The target is a DUF2087 domain-containing protein from Actinomycetes, or possibly one domain of it: MEFGYADPQAEKVLRTFIQDGRLVRFPAKRGRRRILLEHIAACFEPGRRFPEKEVDVVLRAWCHGGETDYVTLRRYLVDEDLLSREHGQYWRTGGWVA

The starting binder is a nanobody: QVQLVETGGGLVQAGGSLRLSCATSGFLEGVLKAGWYRQAPGKERELVASILRGGLASYADSVKGRFTISRDNAKNTISLEMNSLKPDDTAVYYCNIILFDGGITWNWGQGTQVTVSS

Co-folded model of the target and the binder:
Amino acid sequence: MEFGYADPQAEKVLRTFIQDGRLVRFPAKRGRRRILLEHIAACFEPGRRFPEKEVDVVLRAWCHGGETDYVTLRRYLVDEDLLSREHGQYWRTGGWVA
Amino acid sequence: QVQLVETGGGLVQAGGSLRLSCATSGFLEGVLKAGWYRQAPGKERELVASILRGGLASYADSVKGRFTISRDNAKNTISLEMNSLKPDDTAVYYCNIILFDGGITWNWGQGTQVTVSS
């Protein structure tokens, strides 16, 4: 298994939408999109605060050469409660939190 | 536990170069993201450069064009080549890796001091 998820459906989604270590497009179905967003949110360590510039640096790498812009990806992460934001600072609120 | 050891820091004159290296005890194939952060006295730790599992790198605007991050999976190392150094680059530099191997761990090195004199 390429990503190491126990759930075969999660592994399949990630293999479909992540090519060469980056996001090529988003799934239309919200459940599949959630799986992908949780994987990407892992780039942000729980218990830390991230200025928007740092968030954008990471997300631009994910979106490079693909169909999705990084602002849309950032908005999805907030809308799905994986990141929260206040006054230009972001932190983890969902997904894998340690 | 993955252990990270940074080397390559030191004192350098403005305009000079340094190469930082981060040796890891784990295999890099499970690494989702690796990066270098820096923290100057009295400032928040900030991201300098990151590299995703697929090899795509990204940089903070303040270092773009001057710094290059790379990874060598055979040697289990993450490197930061720093050119055209400025006094504002003075900081402790930390290696960070995010390892996905059935679970997720966020791992930090102890840091290496970089001092750029004018």

The site combines a helical surface, including target residues A42, C43, V57, V58, A61 and W62, with loops carrying F3, Y5, E45, P46 and W96. Numbering runs sequentially along each chain, with no antibody scheme. A letter with a number always means a target residue, while binder residues go by position. All structures and outcomes here are computed, and none comes from an assay. Each trial is compared with the reference, the best design so far, which is initially the starting nanobody.

What happens with W to Y at position 106, in CDR3? Predicted affinity is far lower, and the reference stays. The tryptophan hydrogen-bonds to the backbone of A42 and lies against E45, P46 and A98. The variant cannot be placed reliably on the target, so we can only infer that this design depends on the larger ring.

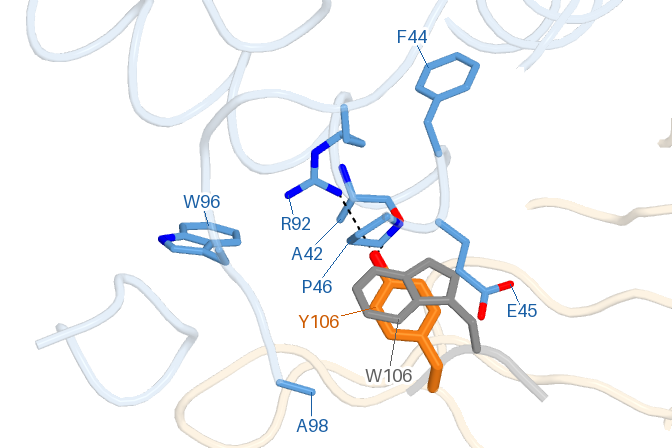
W to Y at position 106 near target A42, E45, P46 and R92, with the old side chain gray, the new one orange and target residues blue. Dashes in these pictures mark polar contacts in a single prediction; only those that persist from model to model count as bonds in the text.

How does F to L at position 100, also in CDR3, fare? The variant is predicted to bind much more weakly and is dropped. The phenylalanine sits among F3, Y5 and W96, all aromatic. Leucine yields no trustworthy model of the complex, which suggests that being hydrophobic is not enough here and that the flat ring matters.

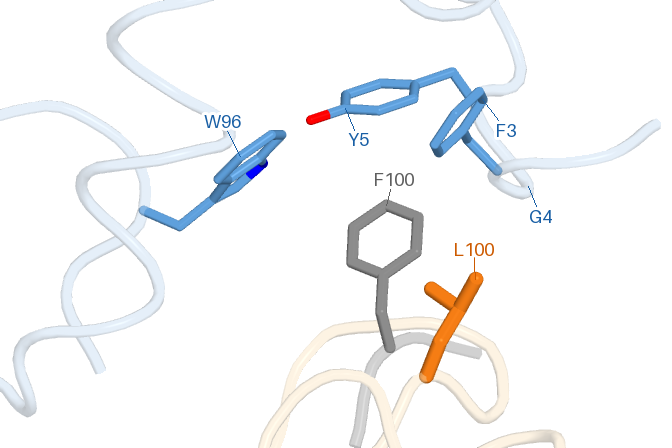
F to L at position 100, laid onto the earlier design's pose, with target F3, G4, Y5 and W96.

What about L to I at position 32, in CDR1, together with I to V at position 104, in CDR3? Predicted affinity is higher, and this becomes the reference. At 32, the leucine reaches H39, A42, C43 and W62, whereas isoleucine keeps only H39. Valine at 104 retains A42 and W96. These contacts do not explain the gain, and neither swap can take the credit alone.

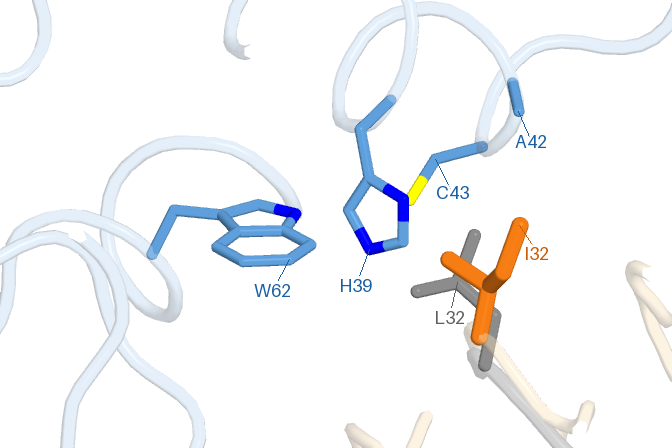
L to I at position 32, with target H39, A42, C43 and W62.

Suppose we make I to Y at position 32 and W to K at position 106? This pair is predicted to bind far more weakly and is set aside. No dependable pose emerges. Tyrosine may crowd H39, or flexible lysine may fail to replace the ring against E45, P46 and W96.

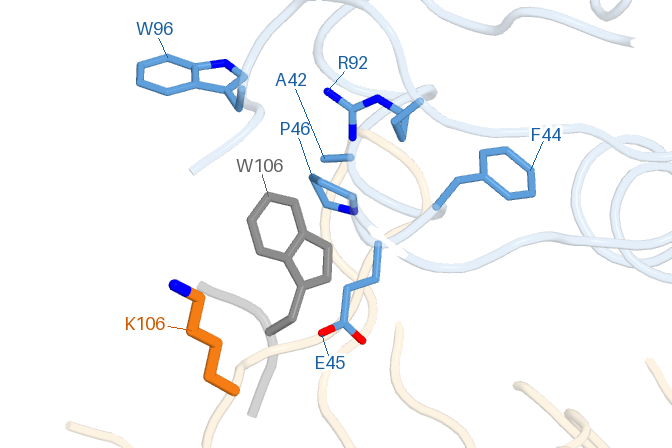
W to K at position 106, laid onto the earlier design's pose, near target A42, E45, P46 and W96.

What does W to Y at position 106 do in the present reference? Predicted affinity is lower, though by less than in the first trial, and tryptophan stays. Tyrosine preserves the bond to the A42 backbone, rests against A42, E45 and P46, and adds a hydrogen bond to R92. It gives up W96, so the new bond may not make up for the smaller ring.

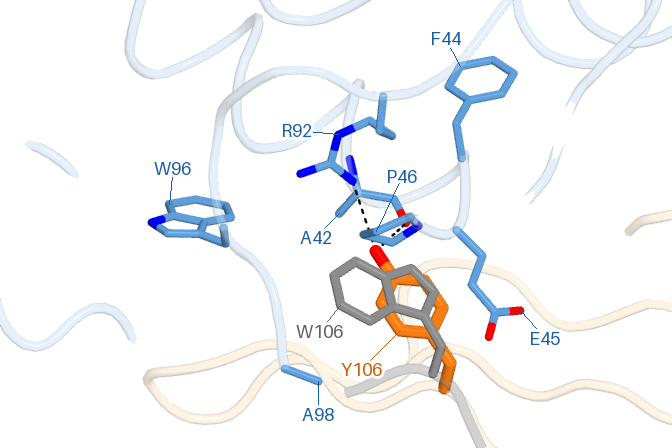
W to Y at position 106, with target A42, E45, P46, R92 and W96.

And if W to Y at position 106 comes with L to V at position 56, G to R at position 103 and V to P at position 104? The combination is predicted to bind more tightly, and all four swaps enter the reference. Valine at 56, in CDR2, keeps A61 and H64 and adds R22. Arginine at 103 only grazes W96, as glycine did, while proline holds A42 and W96, and tyrosine again bonds to A42 and R92. Elsewhere, the ring at 100 gains H39 and A42 and leaves G4, and position 32 loses H39. Proline may stiffen CDR3 in a useful shape, but its effect is not isolated. Notice that a swap that loses alone can belong to a winning set.

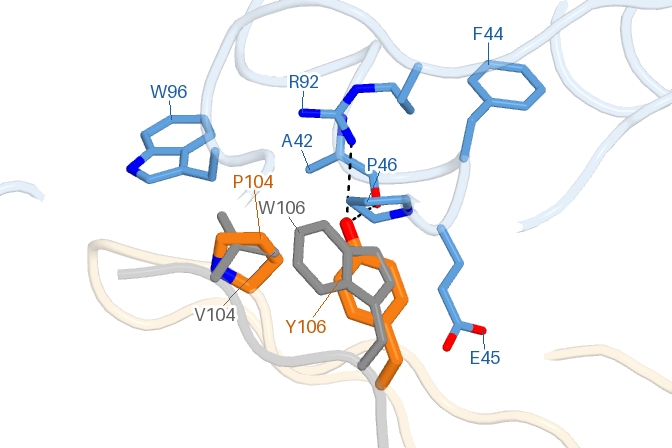
W to Y at position 106 and V to P at position 104, near target A42, P46, R92 and W96.

What comes of L to I at position 52, F to V at position 100, P to V at position 104 and Y to R at position 106? Predicted affinity is much lower, so none is kept. The model finds no convincing placement. Both CDR3 rings are gone, a plausible cause, though the CDR2 contact with A61 and W62 and the proline are altered too.

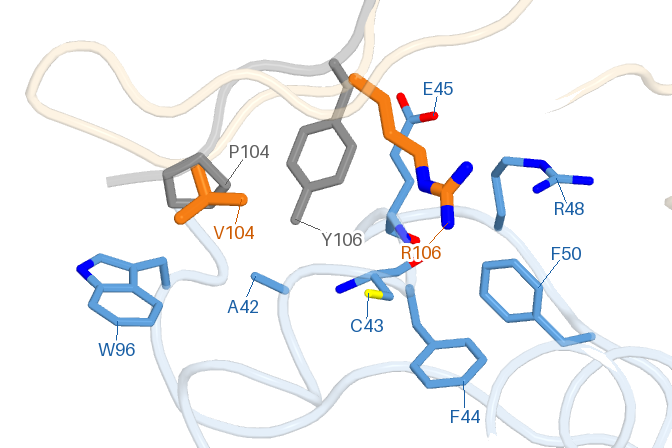
Y to R at position 106 and P to V at position 104, laid onto the earlier design's pose, near target A42, E45 and W96.

Where do L to P at position 52, R to I at position 53, L to Q at position 99 and P to V at position 104 take us? The design is predicted to bind far more weakly, and the reference holds. Its pose is uncertain. Proline could distort CDR2 beside A61 and W62, and isoleucine removes the arginine that bonds to the E2 backbone. Position 99 has no lasting target contact to lose, and blame cannot be assigned.

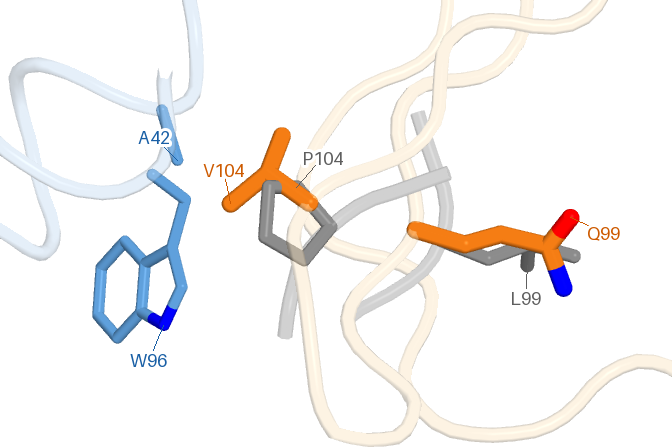
P to V at position 104 and L to Q at position 99, laid onto the earlier design's pose, with target A42 and W96.

What follows from K to L at position 33, in CDR1? Predicted affinity is higher, and leucine is carried forward. Both side chains lie against C43 and V58, so the likely benefit is that this nonpolar patch no longer has a charged residue on it. In the framework, the hydrogen bond to E54 passes from position 37 to the backbone at 47. The gain comes even though position 56 loses R22, the arginine at 45 approaches R48 and the glutamate at 46 approaches E54.

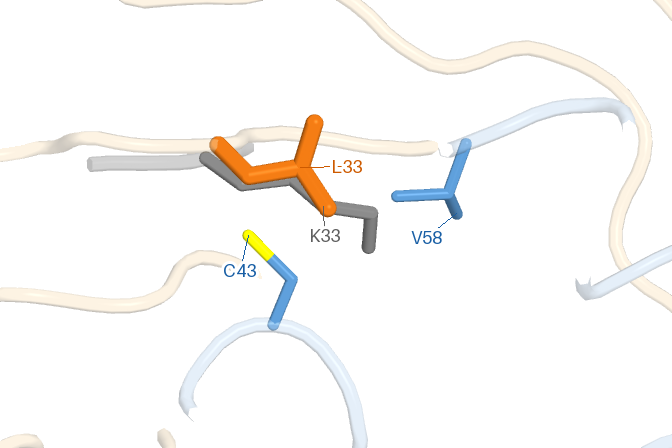
K to L at position 33, with target C43 and V58.

How does the design respond to Y to Q at position 106? It is predicted to bind more weakly, so tyrosine remains. Glutamine still bonds to the A42 backbone and touches E45, but loses the packing against A42 and P46 and the bond to R92. Position 53 also loses a salt bridge to E2. The backbone bond alone seems insufficient.

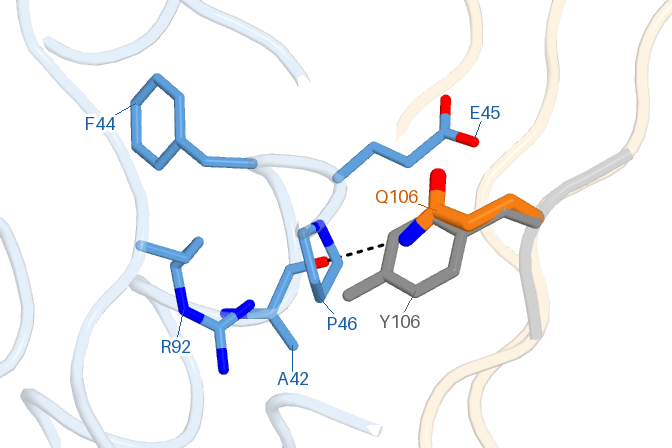
Y to Q at position 106, with target A42, F44, E45, P46 and R92.

And Y to R at position 106? Predicted affinity is lower here too, and the swap is discarded. Arginine keeps the A42 backbone bond and the contact with E45 but leaves P46. Where tyrosine bonds to R92, it brings a like charge, which probably adds to the cost of losing the ring.

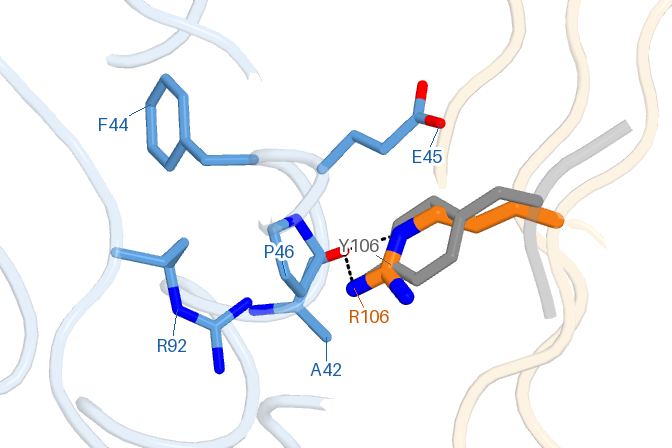
Y to R at position 106, with target A42, F44, E45, P46 and R92.

What is the effect of Y to G at position 106? The variant is predicted to bind much more weakly and goes no further. With no side chain, the position loses its hold on A42, E45, P46 and R92. New contacts from position 32 to W62 and from 53 to the E2 backbone apparently cannot compensate.

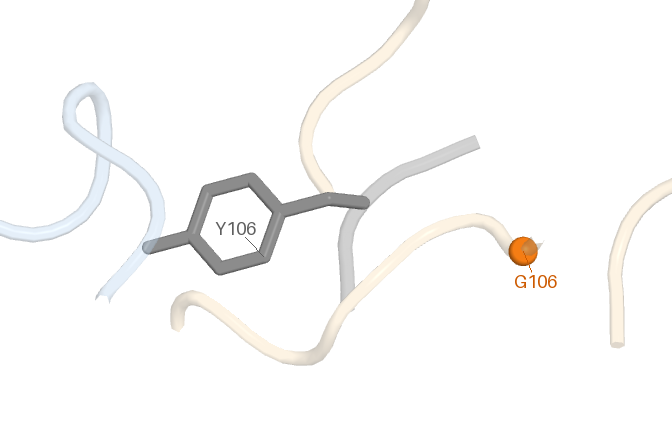
Y to G at position 106, with the old binder laid onto the new pose and no target residue close enough to draw.

What if we combine S to T at position 50, S to G at position 58, F to Y at position 100 and Y to R at position 106? Predicted affinity is far lower, leaving the reference unchanged. In CDR2, threonine settles against V58, but glycine loses the serine's bond to the V57 backbone. Tyrosine at 100 no longer holds Y5, H39 or A42. Arginine forms a salt bridge with E45 but has no bond to A42. An attractive charge pair can thus appear while much of the interface loosens.

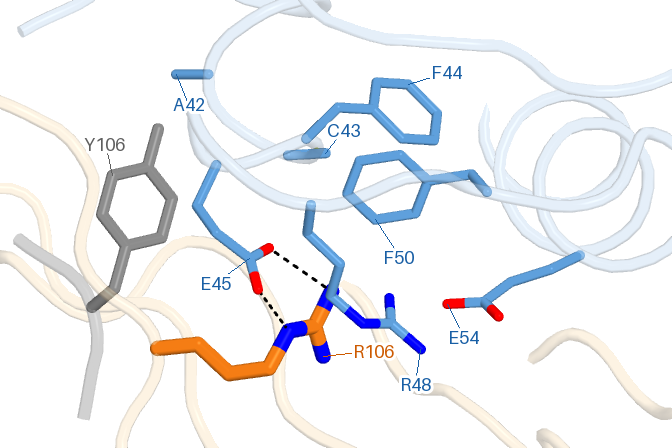
Y to R at position 106, near target A42, F44, E45 and R48.

How about G to R at position 54, in CDR2, with Y to K at position 106? The pair is predicted to bind far more weakly and is not retained. There is no reliable complex to inspect. The glycine skims D20 and G21, where arginine may lack room, and lysine removes the ring at 106, so either could be responsible.

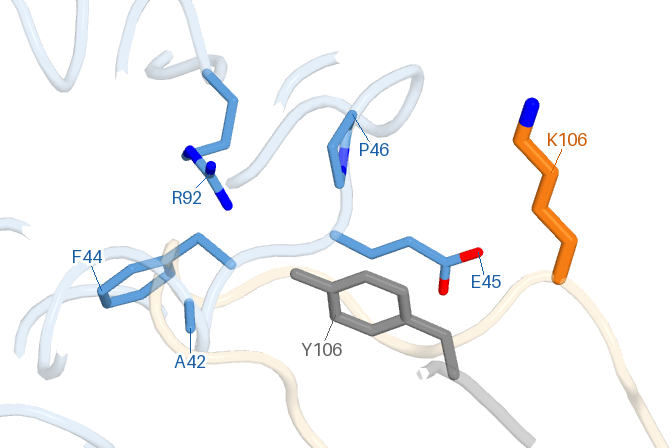
Y to K at position 106, laid onto the earlier design's pose, near target A42, E45, P46 and R92.

What do L to I at position 52 and Y to L at position 106 give? Predicted affinity is much lower, and both are dropped. The placement is again unresolved. Leucine at 106 cannot make tyrosine's side-chain hydrogen bonds, and isoleucine, branching nearer the backbone, may fit differently against R22, A61 and W62. The trial does not separate these effects.

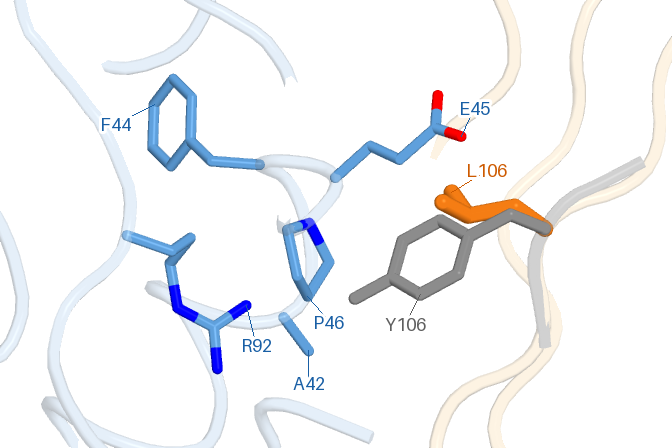
Y to L at position 106, with target A42, F44, E45, P46 and R92.

What happens with L to F at position 52, V to N at position 56, D to S at position 101 and G to F at position 102? This set is predicted to bind much more weakly, and the reference stands. Phenylalanine at 52 keeps A61 and W62 but loses R22. Asparagine trades packing against A61 and H64 for a bond to the A61 backbone. In CDR3, serine merely brushes G4, while position 102 moves its backbone bond from F3 to G4 and touches A6. The salt bridge from 53 to E2 disappears. Lost CDR2 contacts may outweigh the new bonds.

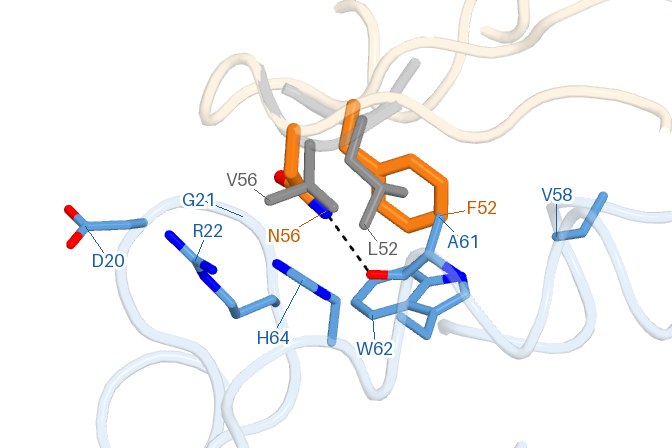
L to F at position 52 and V to N at position 56, near target R22, A61, W62 and H64.

How do D to H at position 101 and Y to R at position 106 fare together? Predicted affinity is far lower, so neither stays. Histidine lies against G4, which aspartate only grazes. Arginine bonds to the backbones of A42 and F44, but loses P46 and sits near the like charge of R92. The drop exceeds that for arginine alone, suggesting an added cost from histidine that the contacts leave unexplained.

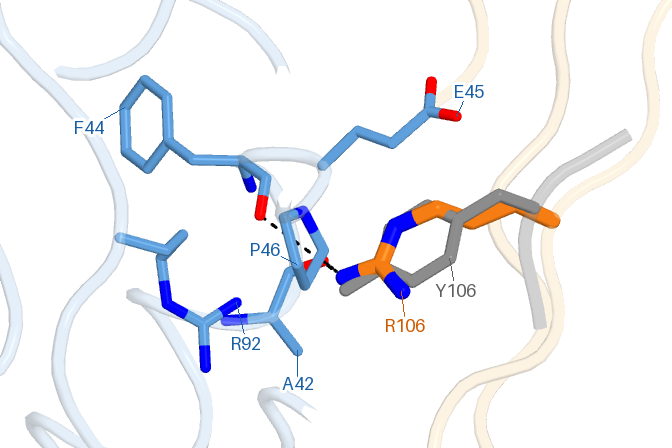
Y to R at position 106, with target A42, F44, E45, P46 and R92.

What does Y to W at position 59, in CDR2, do? Predicted affinity is about the same, and the reference keeps its tyrosine. Both residues bond to R60 through their own backbone, which probably explains why the choice of ring matters little.

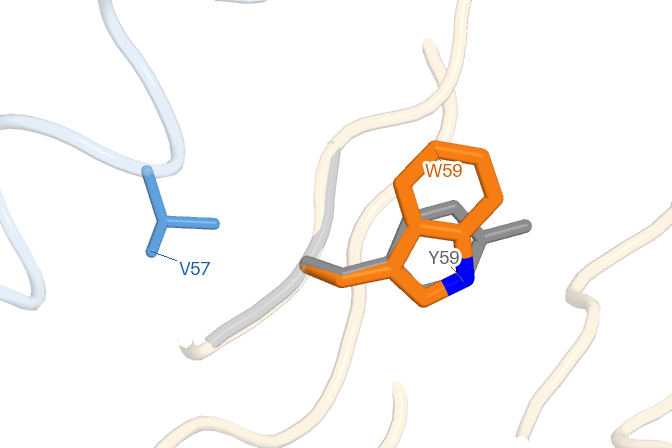
Y to W at position 59, with target V57.

And V to I at position 56? The variant is predicted to bind about as tightly, so valine stays. Both side chains rest against A61 and H64, and the extra carbon finds no new partner.

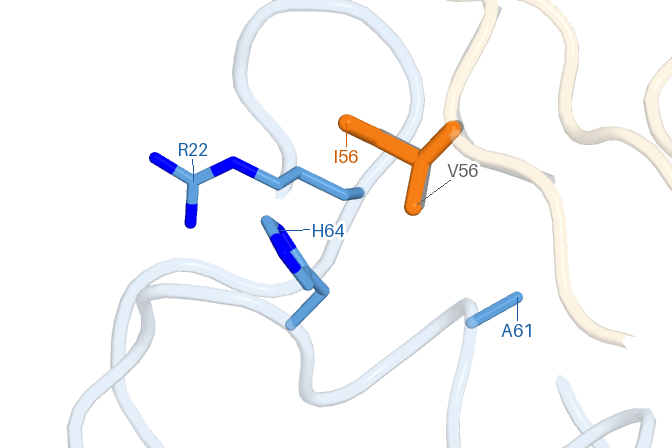
V to I at position 56, with target R22, A61 and H64.

The best design overall is the reference established by K to L at position 33: QVQLVETGGGLVQAGGSLRLSCATSGFLEGVILAGWYRQAPGKERELVASILRGGVASYADSVKGRFTISRDNAKNTISLEMNSLKPDDTAVYYCNIILFDGRPTYNWGQGTQVTVSS

Relative to the start, it carries I at 32, L at 33, V at 56, R at 103, P at 104 and Y at 106. Its interface is modelled with confidence, and it is predicted to bind far more tightly than the starting nanobody.

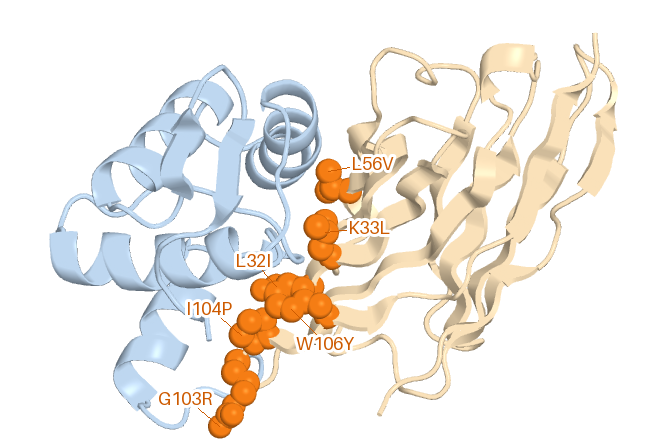
The whole final complex, with the target pale blue, the binder pale orange and side chains that differ from the start as orange spheres.

What, then, does this target want from a binder? The predictions favor an aromatic residue at position 106 that covers E45 and P46 and bonds to the A42 backbone. Tryptophan does better in direct comparisons on the earlier designs, while tyrosine, which also reaches R92, serves in the best one. They favor phenylalanine at 100, against Y5, H39 and A42, and leucine over lysine at 33, against C43 and V58. Valine and isoleucine both suit position 56, beside A61 and H64, and position 59 accepts either ring tried.

Less certain, because they change only alongside other swaps, are isoleucine at 32, leucine at 52 against A61 and W62, arginine at 53 paired with E2, serine at 58 bonded to V57, arginine at 103, and proline at 104 against A42 and W96. The predictions argue against giving up the ring at 100 or 106, putting a positive charge at 33 or 106, and counting on a new hydrogen bond or salt bridge to repay lost packing.